Designing a nanobody against peptidyl-prolyl cis-trans isomerase A-like 4G

The target was human peptidyl-prolyl cis-trans isomerase A-like 4G: MVNSVIFFDITVDGKPLGRISIKQFADKIPKTAENFRALSTGEKGFRYKGSCFHRIIPGFMCQGGDFTHPNGTGDKSIYGEKFDDENLIRKHTGSGILSMANAGPNTNGSQFFICTAKTEWLDGKHVAFGKVKERVNIVEAMEHFGYRNSKTSKKITIADCGQF

The starting nanobody, numbered sequentially rather than by an antibody scheme, was: QVQLVESGGGLVQAGGSLRLSCAASGFTLWYALIAWFRRAPGKEREFVAAIIGDGGSTYYADSVKGRFTISRDHAKNTVSLQMNSLRPEDTAVYYCAAKFIYAGGADPEDSYEYWGQGTRVTVSA

Co-folded model of the target and the binder:
């Protein structure tokens, strides 16, 4: 199975910030990777395009992927509302790690986060399934619009996304 | 290491007040959703109150709404539960819990990643 590469084109209040590329570990974590891939292409009729990073915490992570409610209260996967933790083997080793948000064990939906630091306290609790391959500096730039109180000073949007 | 340590429990008369504290170490409070749960004798653990670590929304169980206030102190890295107008049915071991990535505000008990050992509150008639 080939590990897919996803792009996100990021805007800040509608102005381009840049493109990031994200490598998924589809050979090891295929079900989780397929969910993220399909939501990036929009082939199931619902998608990340136009959704926001609603929670950005400097020194920690950027969280997004809620295309149903832009405030993080919604969640939906290509398999239904939720799906199981596929495996919890991969660790949150540093900046750029892509992992699934959840509301407890076996509640994966569409929300994800990209780490901007090592977050080892999340190991065994969130399915880490990819990493930013190129342009991690764009993710680090997104942090500048976050506050300690997790609000963002500007609207950070996935203006376009897809598969290479 | 992430740790949570509760304090402030004790014996109090009905109608009285008590303030619980949850000291967090190994993380910054604004990273986390922090909640209080309680377990009364012979009952299952139940949700009491929660606060998003950034000073955002608070959430309360109906049974404590208007009587309990959850708050936090970023300088001390603590979360507090002010309990007023206490009743005998508030008697329980109170637990502080934390999670760092959350999809909603009042997440279910089994989603919380770290737990304190609890502090006992007894409300006498």
């Amino acid at each position: 199975m080939v590990n897919s590469v996803i792009f996100f084109d990021i805007t800040v209040d509608g102005k381009p910030l840049g493109r990031i590329s994200i490598k998924q570990f589809a050979d090891k974590i295929p079900k989780t990777a397929e969910n993220f891939r399909a939501l990036s292409t929009g082939e199931k009729g619902f998608r990340y395009k136009g959704s926001c990073f609603h929670r950005i915490i400097p020194g920690f992570m950027c969280q997004g992927g809620d295309f149903t409610h832009p405030n993080g209260t919604g969640d939906k996967s290509i398999y239904g509302e939720k799906f199981d933790d596929e495996n919890l083997i991969r660790k949150h080793t540093g900046s750029g790690i892509l992992s699934m948000a959840n509301a407890g064990p076996n509640t994966n939906g569409s929300q994800f986060f990209i780490c901007t630091a090592k977050t080892e306290w999340l190991d065994g609790k969130h399915v880490a399934f990819g990493k930013v391959k190129e342009r991690v500096n764009i993710v680090e730039a997104m942090e500048h619009f976050g506050y300690r109180n997790s609000k963002t000073s500007k609207k950070i949007t996935i203006a376009d996304c897809g598969q290479f | 290491q992430v740790q949570l340590v509760e304090s402030g429990g004790g014996l109090v008369q009905a109608g009285g007040s008590l303030r619980l504290s949850c000291a967090a170490s190994g993380f910054t409070l604004w990273y986390a959703l922090i909640a209080w749960f309680r377990r009364a004798p012979g009952k299952e653990r139940e949700f009491v109150a929660a606060i998003i670590g950034d000073g955002g929304s608070t959430y309360y169980a109906d049974s404590v709404k208007g009587r309990f206030t959850i708050s936090r102190d970023h300088a001390k890295n603590t979360v507090s539960l002010q309990m007023n107008s206490l009743r005998p049915e508030d008697t329980a071991v109170y637990y502080c819990a934390a999670k760092f990535i959350y999809a909603g505000g009042a997440d279910p008990e089994d989603s919380y990643e770290y737990w304190g050992q609890g502090t006992r509150v007894t409300v006498s008639a």

Every structure and effect on binding here was computed, so each is a presumably sensible estimate and none is a measurement.

Round 1 made four changes to the binder: W30S, Y31K, D110R and E113D. W30 lay against target R148, while Y31 touched target I57 and F60 and hydrogen-bonded through its backbone to R55. D110 grazed target G104 and P105, and E113 rested on target K125.

The variant ranked about level with the start, which remained the running best. S30 lost target R148, K31 lost I57, and R110 bonded to the backbone of target P105 but approached the like-charged K82. New contacts elsewhere, including backbone bonds to target G72 and N102, may have offset these costs.

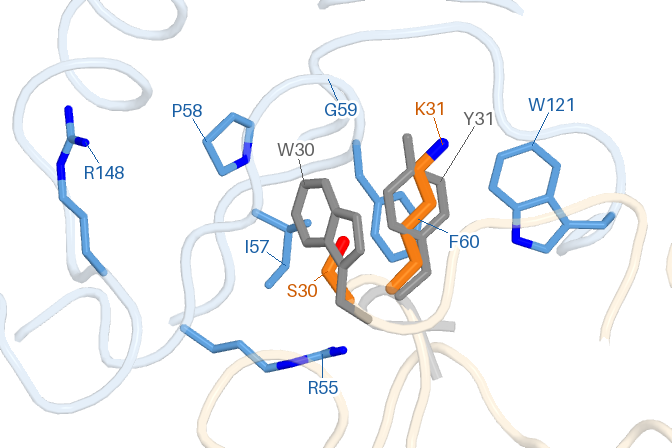
Y31K and W30S near target R55, I57, F60 and R148, with old side chains gray, new ones orange and target residues blue. Only one of the repeated predictions is pictured each time, with dashes for its possible hydrogen bonds; the description keeps to bonds found in a majority of the models.

Round 2 paired Y102I with E113D in the binder's CDR3 loop. Y102 leaned on and hydrogen-bonded to target R55, and its backbone bonded to target Q63. E113 touched target K125.

Predicted affinity was far higher, and this became the running best. I102 kept the R55 packing and Q63 bond but gave up the bond to R55. D113 stayed on K125, and binder W30 left target R148. A purely nonpolar side chain may suit position 102, or a shorter acid position 113, but neither change was tested alone.

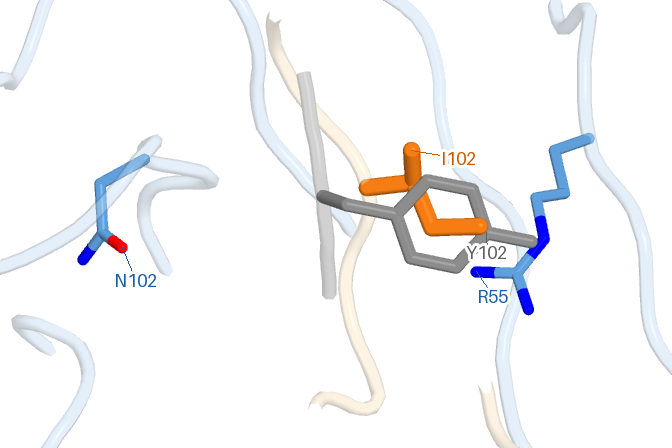
Y102I beside target R55 and N102.

Round 3 applied W30S and Y31K, both in CDR1, to this design. W30 now only brushed target I57. Y31 lay against target I57, F60 and W121, with hydrogen bonds to R55 and the G59 backbone.

The calculation strongly disfavored the pair, and it was dropped. The binder could not be placed reliably, leaving no contacts to interpret. Both changes had been tolerated in round 1, so their cost apparently depended on the surrounding sequence.

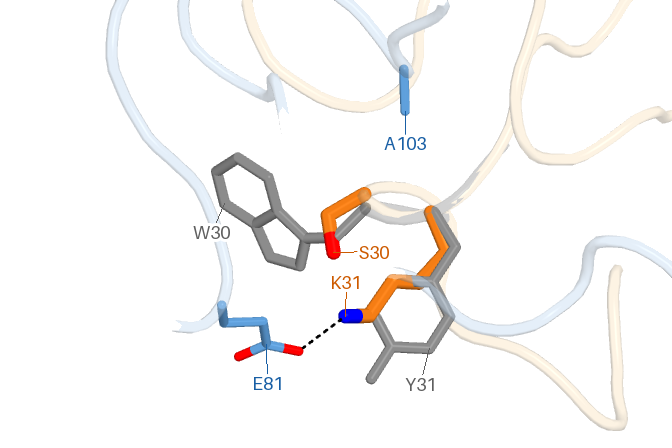
Y31K and W30S, with the old binder laid onto the new pose, near target E81 and A103.

Round 4 tried D113Q alone, replacing the aspartate that sat against target K125.

It ranked far lower and was set aside. No dependable binding arrangement emerged, but glutamine is longer and uncharged, so a negative charge beside that lysine plausibly mattered.

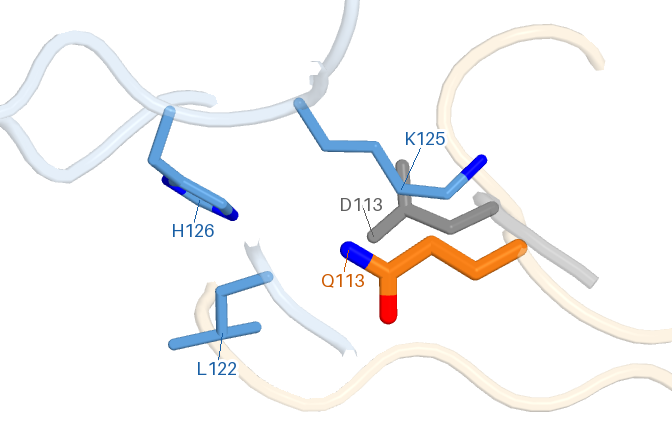
D113Q with target L122, K125 and H126.

Round 5 combined G55D, P108D, D110R and S111A. Binder G55 and P108 had no consistent contact with the target, D110 skimmed target G104 and P105, and S111 rested on target A103.

The calculation favored this set, and all four changes entered the running best. D55 lightly touched target N149, S150 and K151, D108 and R110 grazed target A103, and A111 kept the serine's contact. Such small differences did not explain the gain or single out one change.

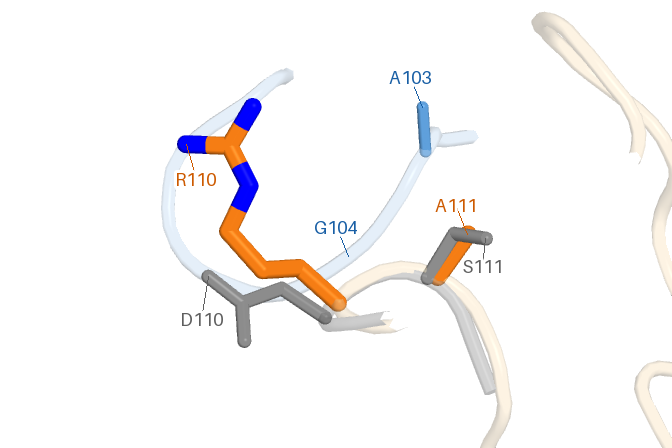
S111A and D110R next to target A103 and G104.

Round 6 introduced I102F and R110E. I102 packed against target R55 and bonded through its backbone to Q63, while R110 brushed the target loop from A103 to P105.

Predicted affinity hardly moved, and the running best stood. Both new residues kept the old contacts, while binder W30 gained packing and binder K99 bonded to target N102. Position 102 seemed to have room for a ring, and position 110 seemed to accept either charge.

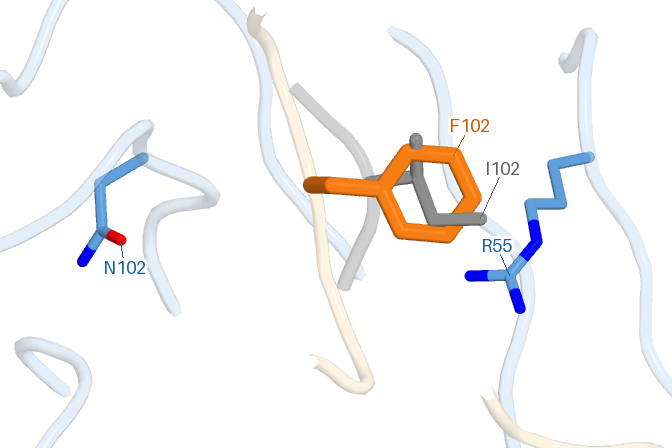
I102F beside target R55 and N102.

Round 7 tested R110W and D113T, changing the arginine at the edge of that same target loop and the aspartate on target K125.

This variant ranked lower and was not kept. W110 and T113 touched the same residues as before, and binder W30 and D54 even gained contacts around target N149. Losing the acid at 113 would fit round 4, although the tryptophan could also have contributed.

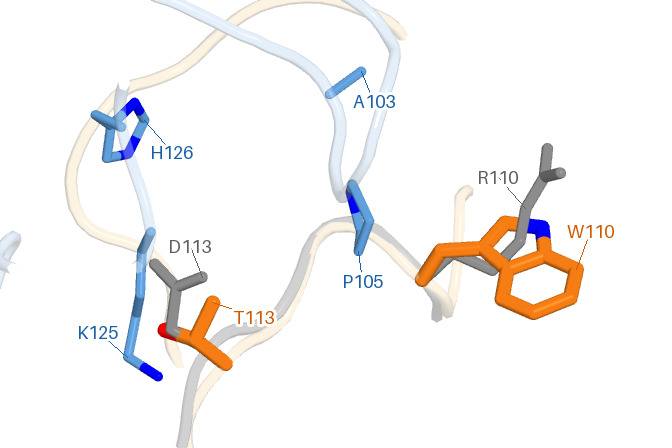
R110W and D113T with target A103, P105, K125 and H126.

Round 8 brought in D54L, A103L, G104L and D113P. Binder D54 lay against target N149, binder A103 against target N102, and D113 against target K125. Binder G104 made glancing contact with target G72 and A103.

Predicted affinity was much lower, and the changes were discarded. Without a trustworthy model of the complex, the cause stayed open. Two acids were gone, the leucines added bulk, and replacing glycine or adding proline can restrict a loop's shape.

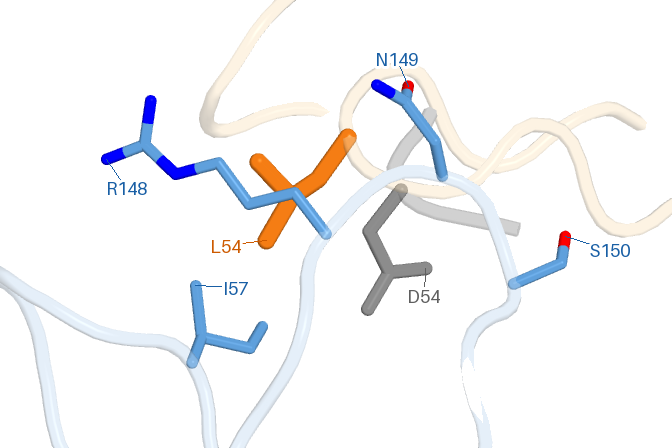
D54L near target I57, R148, N149 and S150.

Round 9 joined Y31K to A111S. Y31 spanned target I57, F60 and W121 and bonded to R55 and G59, while A111 sat on target A103.

The pair was disfavored by the calculation, leaving the running best in place. K31 retained only F60 and its backbone bond to R55. S111 still touched target A103, and binder W30 gained contacts with target I57, P58 and Y147. Reduced packing at position 31 was a likely cost, though the serine's share was unknown.

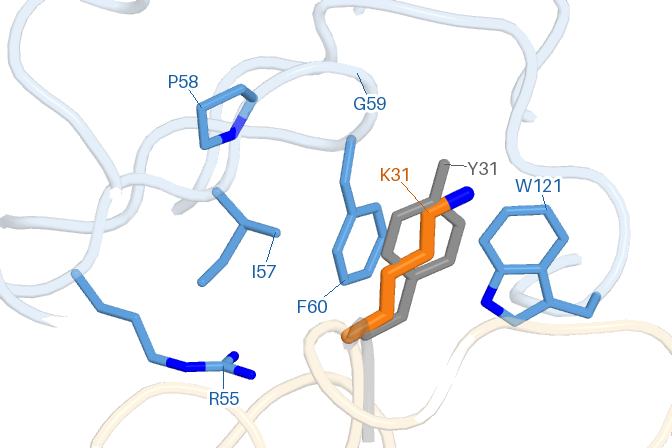
Y31K among target R55, I57, G59, F60 and W121.

Round 10 made the single change W30S, removing a tryptophan that only skimmed target I57.

The ranking was essentially unchanged, so W30 stayed. S30 and binder D54 settled against target R148, and D54 bonded to the backbone of target N149. The large ring appeared dispensable, which pointed to Y31K, alone or in combination, as the trouble in round 3.

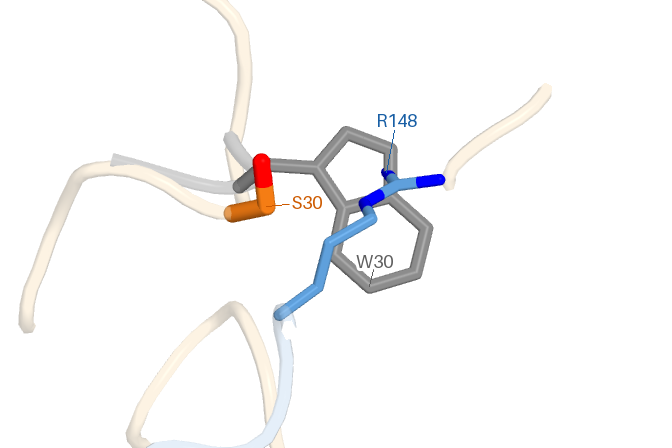
W30S beside target R148.

Round 11 tried A103V, at a binder alanine that rested on target N102.

Predicted affinity was higher, and the valine joined the running best. V103 kept N102 and also reached target D75, A101, A103 and Q111. Its two extra methyl groups probably filled space that alanine had left empty. The leucine in round 8 may have been too large, but its three companion changes prevented a firm conclusion.

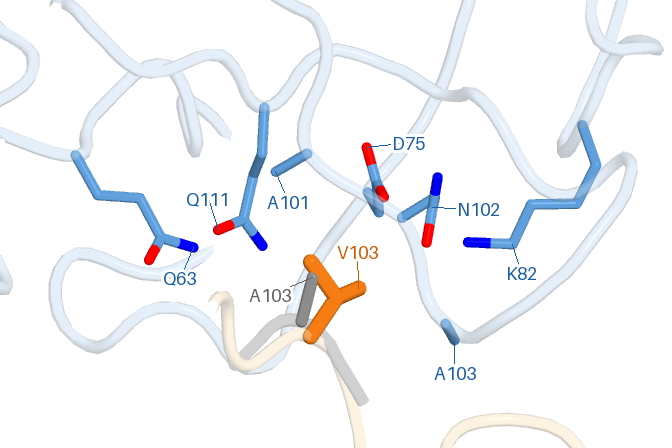
A103V among target D75, A101, N102, A103 and Q111.

Round 12 tested W30M. In the running best, W30 made only light contact with target I57, Y147 and N149.

The calculation had no clear preference, and the change was not carried forward. M30 packed against Y147, while binder D54 traded target I57 for hydrogen bonds to Y147 and N149. As with serine, nearby contacts seemed able to rearrange at little cost.

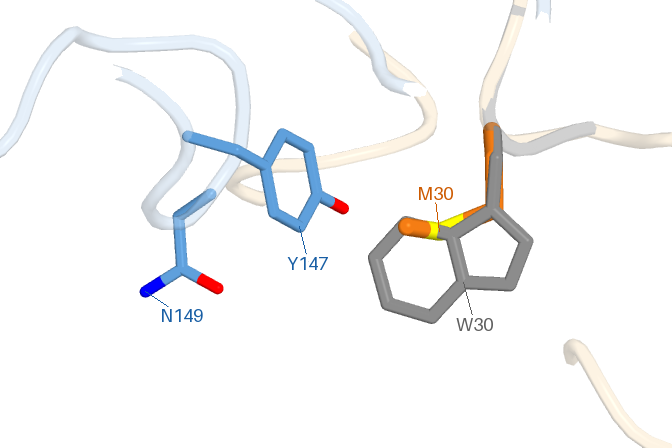
W30M with target Y147 and N149.

Round 13 made Y31M, replacing the tyrosine that covered target I57, F60 and W121 and bonded to R55 and G59.

It ranked about the same, and Y31 was retained. M31 lost I57 and the G59 bond but kept F60, W121 and the backbone bond to R55, while other binder residues gained contacts with target Y147 and S150. Methionine reached W121 where lysine had not, suggesting that nonpolar packing there mattered more than the tyrosine hydroxyl.

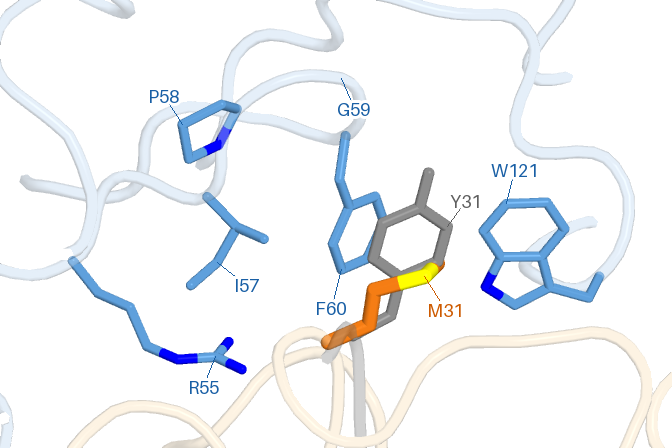
Y31M among target R55, I57, G59, F60 and W121.

Round 14 combined I102E, V103T, A111H and Y114E. I102 lay on target R55, V103 nestled among target D75, A101 to A103 and Q111, and A111 touched target A103. Y114 leaned on target K125 and bonded to the backbone of target W121.

The variant ranked far lower and was rejected. E102 kept its backbone bond to target Q63 but lost the R55 packing, and H111 stayed on target A103. T103 added hydrogen bonds to the target backbone, while E114 formed a salt bridge with K125 and lost the W121 bond. The new polar contacts may not have repaid the lost packing and the cost of shedding water, though no single change could be blamed.

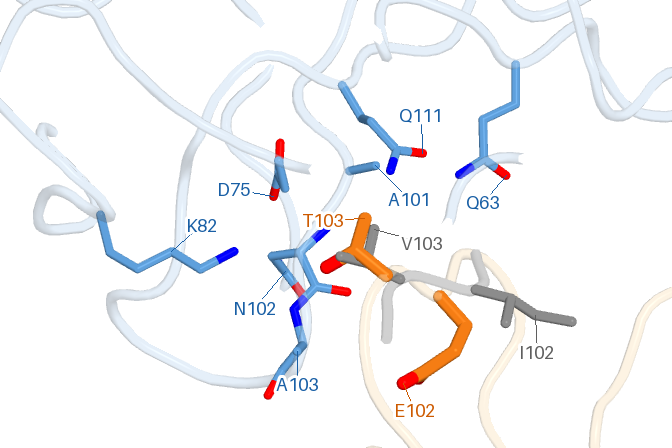
V103T and I102E with target Q63, D75, N102, A103 and Q111.

The best design overall came from round 11. It carried G55D, Y102I, A103V, P108D, D110R, S111A and E113D, had a confidently modelled interface, and ranked far higher than the start.

Its sequence was: QVQLVESGGGLVQAGGSLRLSCAASGFTLWYALIAWFRRAPGKEREFVAAIIGDDGSTYYADSVKGRFTISRDHAKNTVSLQMNSLRPEDTAVYYCAAKFIIVGGADDERAYDYWGQGTRVTVSA

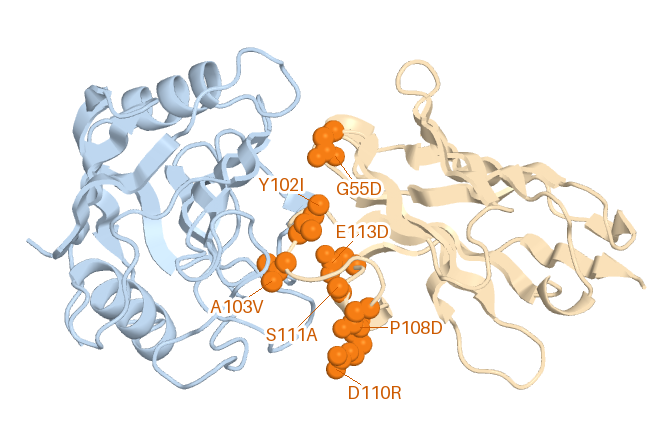
The whole final complex, with the target pale blue, the binder pale orange and side chains that differ from the start as orange spheres.

Against this target, the predictions favored a nonpolar stretch in CDR3. Binder F100 lay on target F60, W121 and L122, and I101 reached target F60, M61, A101, F113, L122 and H126, although neither was varied. Beside them, the best design placed isoleucine at 102 against target R55, where phenylalanine also appeared acceptable. Valine at 103 gave the only gain traceable to a single change.

Around that core, the predictions favored tyrosine or methionine at binder position 31 against target F60 and W121, and aspartate at 113 beside target K125. The best design also kept Y114 against K125 and D54 in a salt bridge with target R55, while positions 30 and 110 looked permissive. The clearest thing to avoid was losing the acid at 113. Evidence from combined changes also argued against lysine at 31, leucines at 103 and 104, and trading the core's nonpolar packing for polar side chains.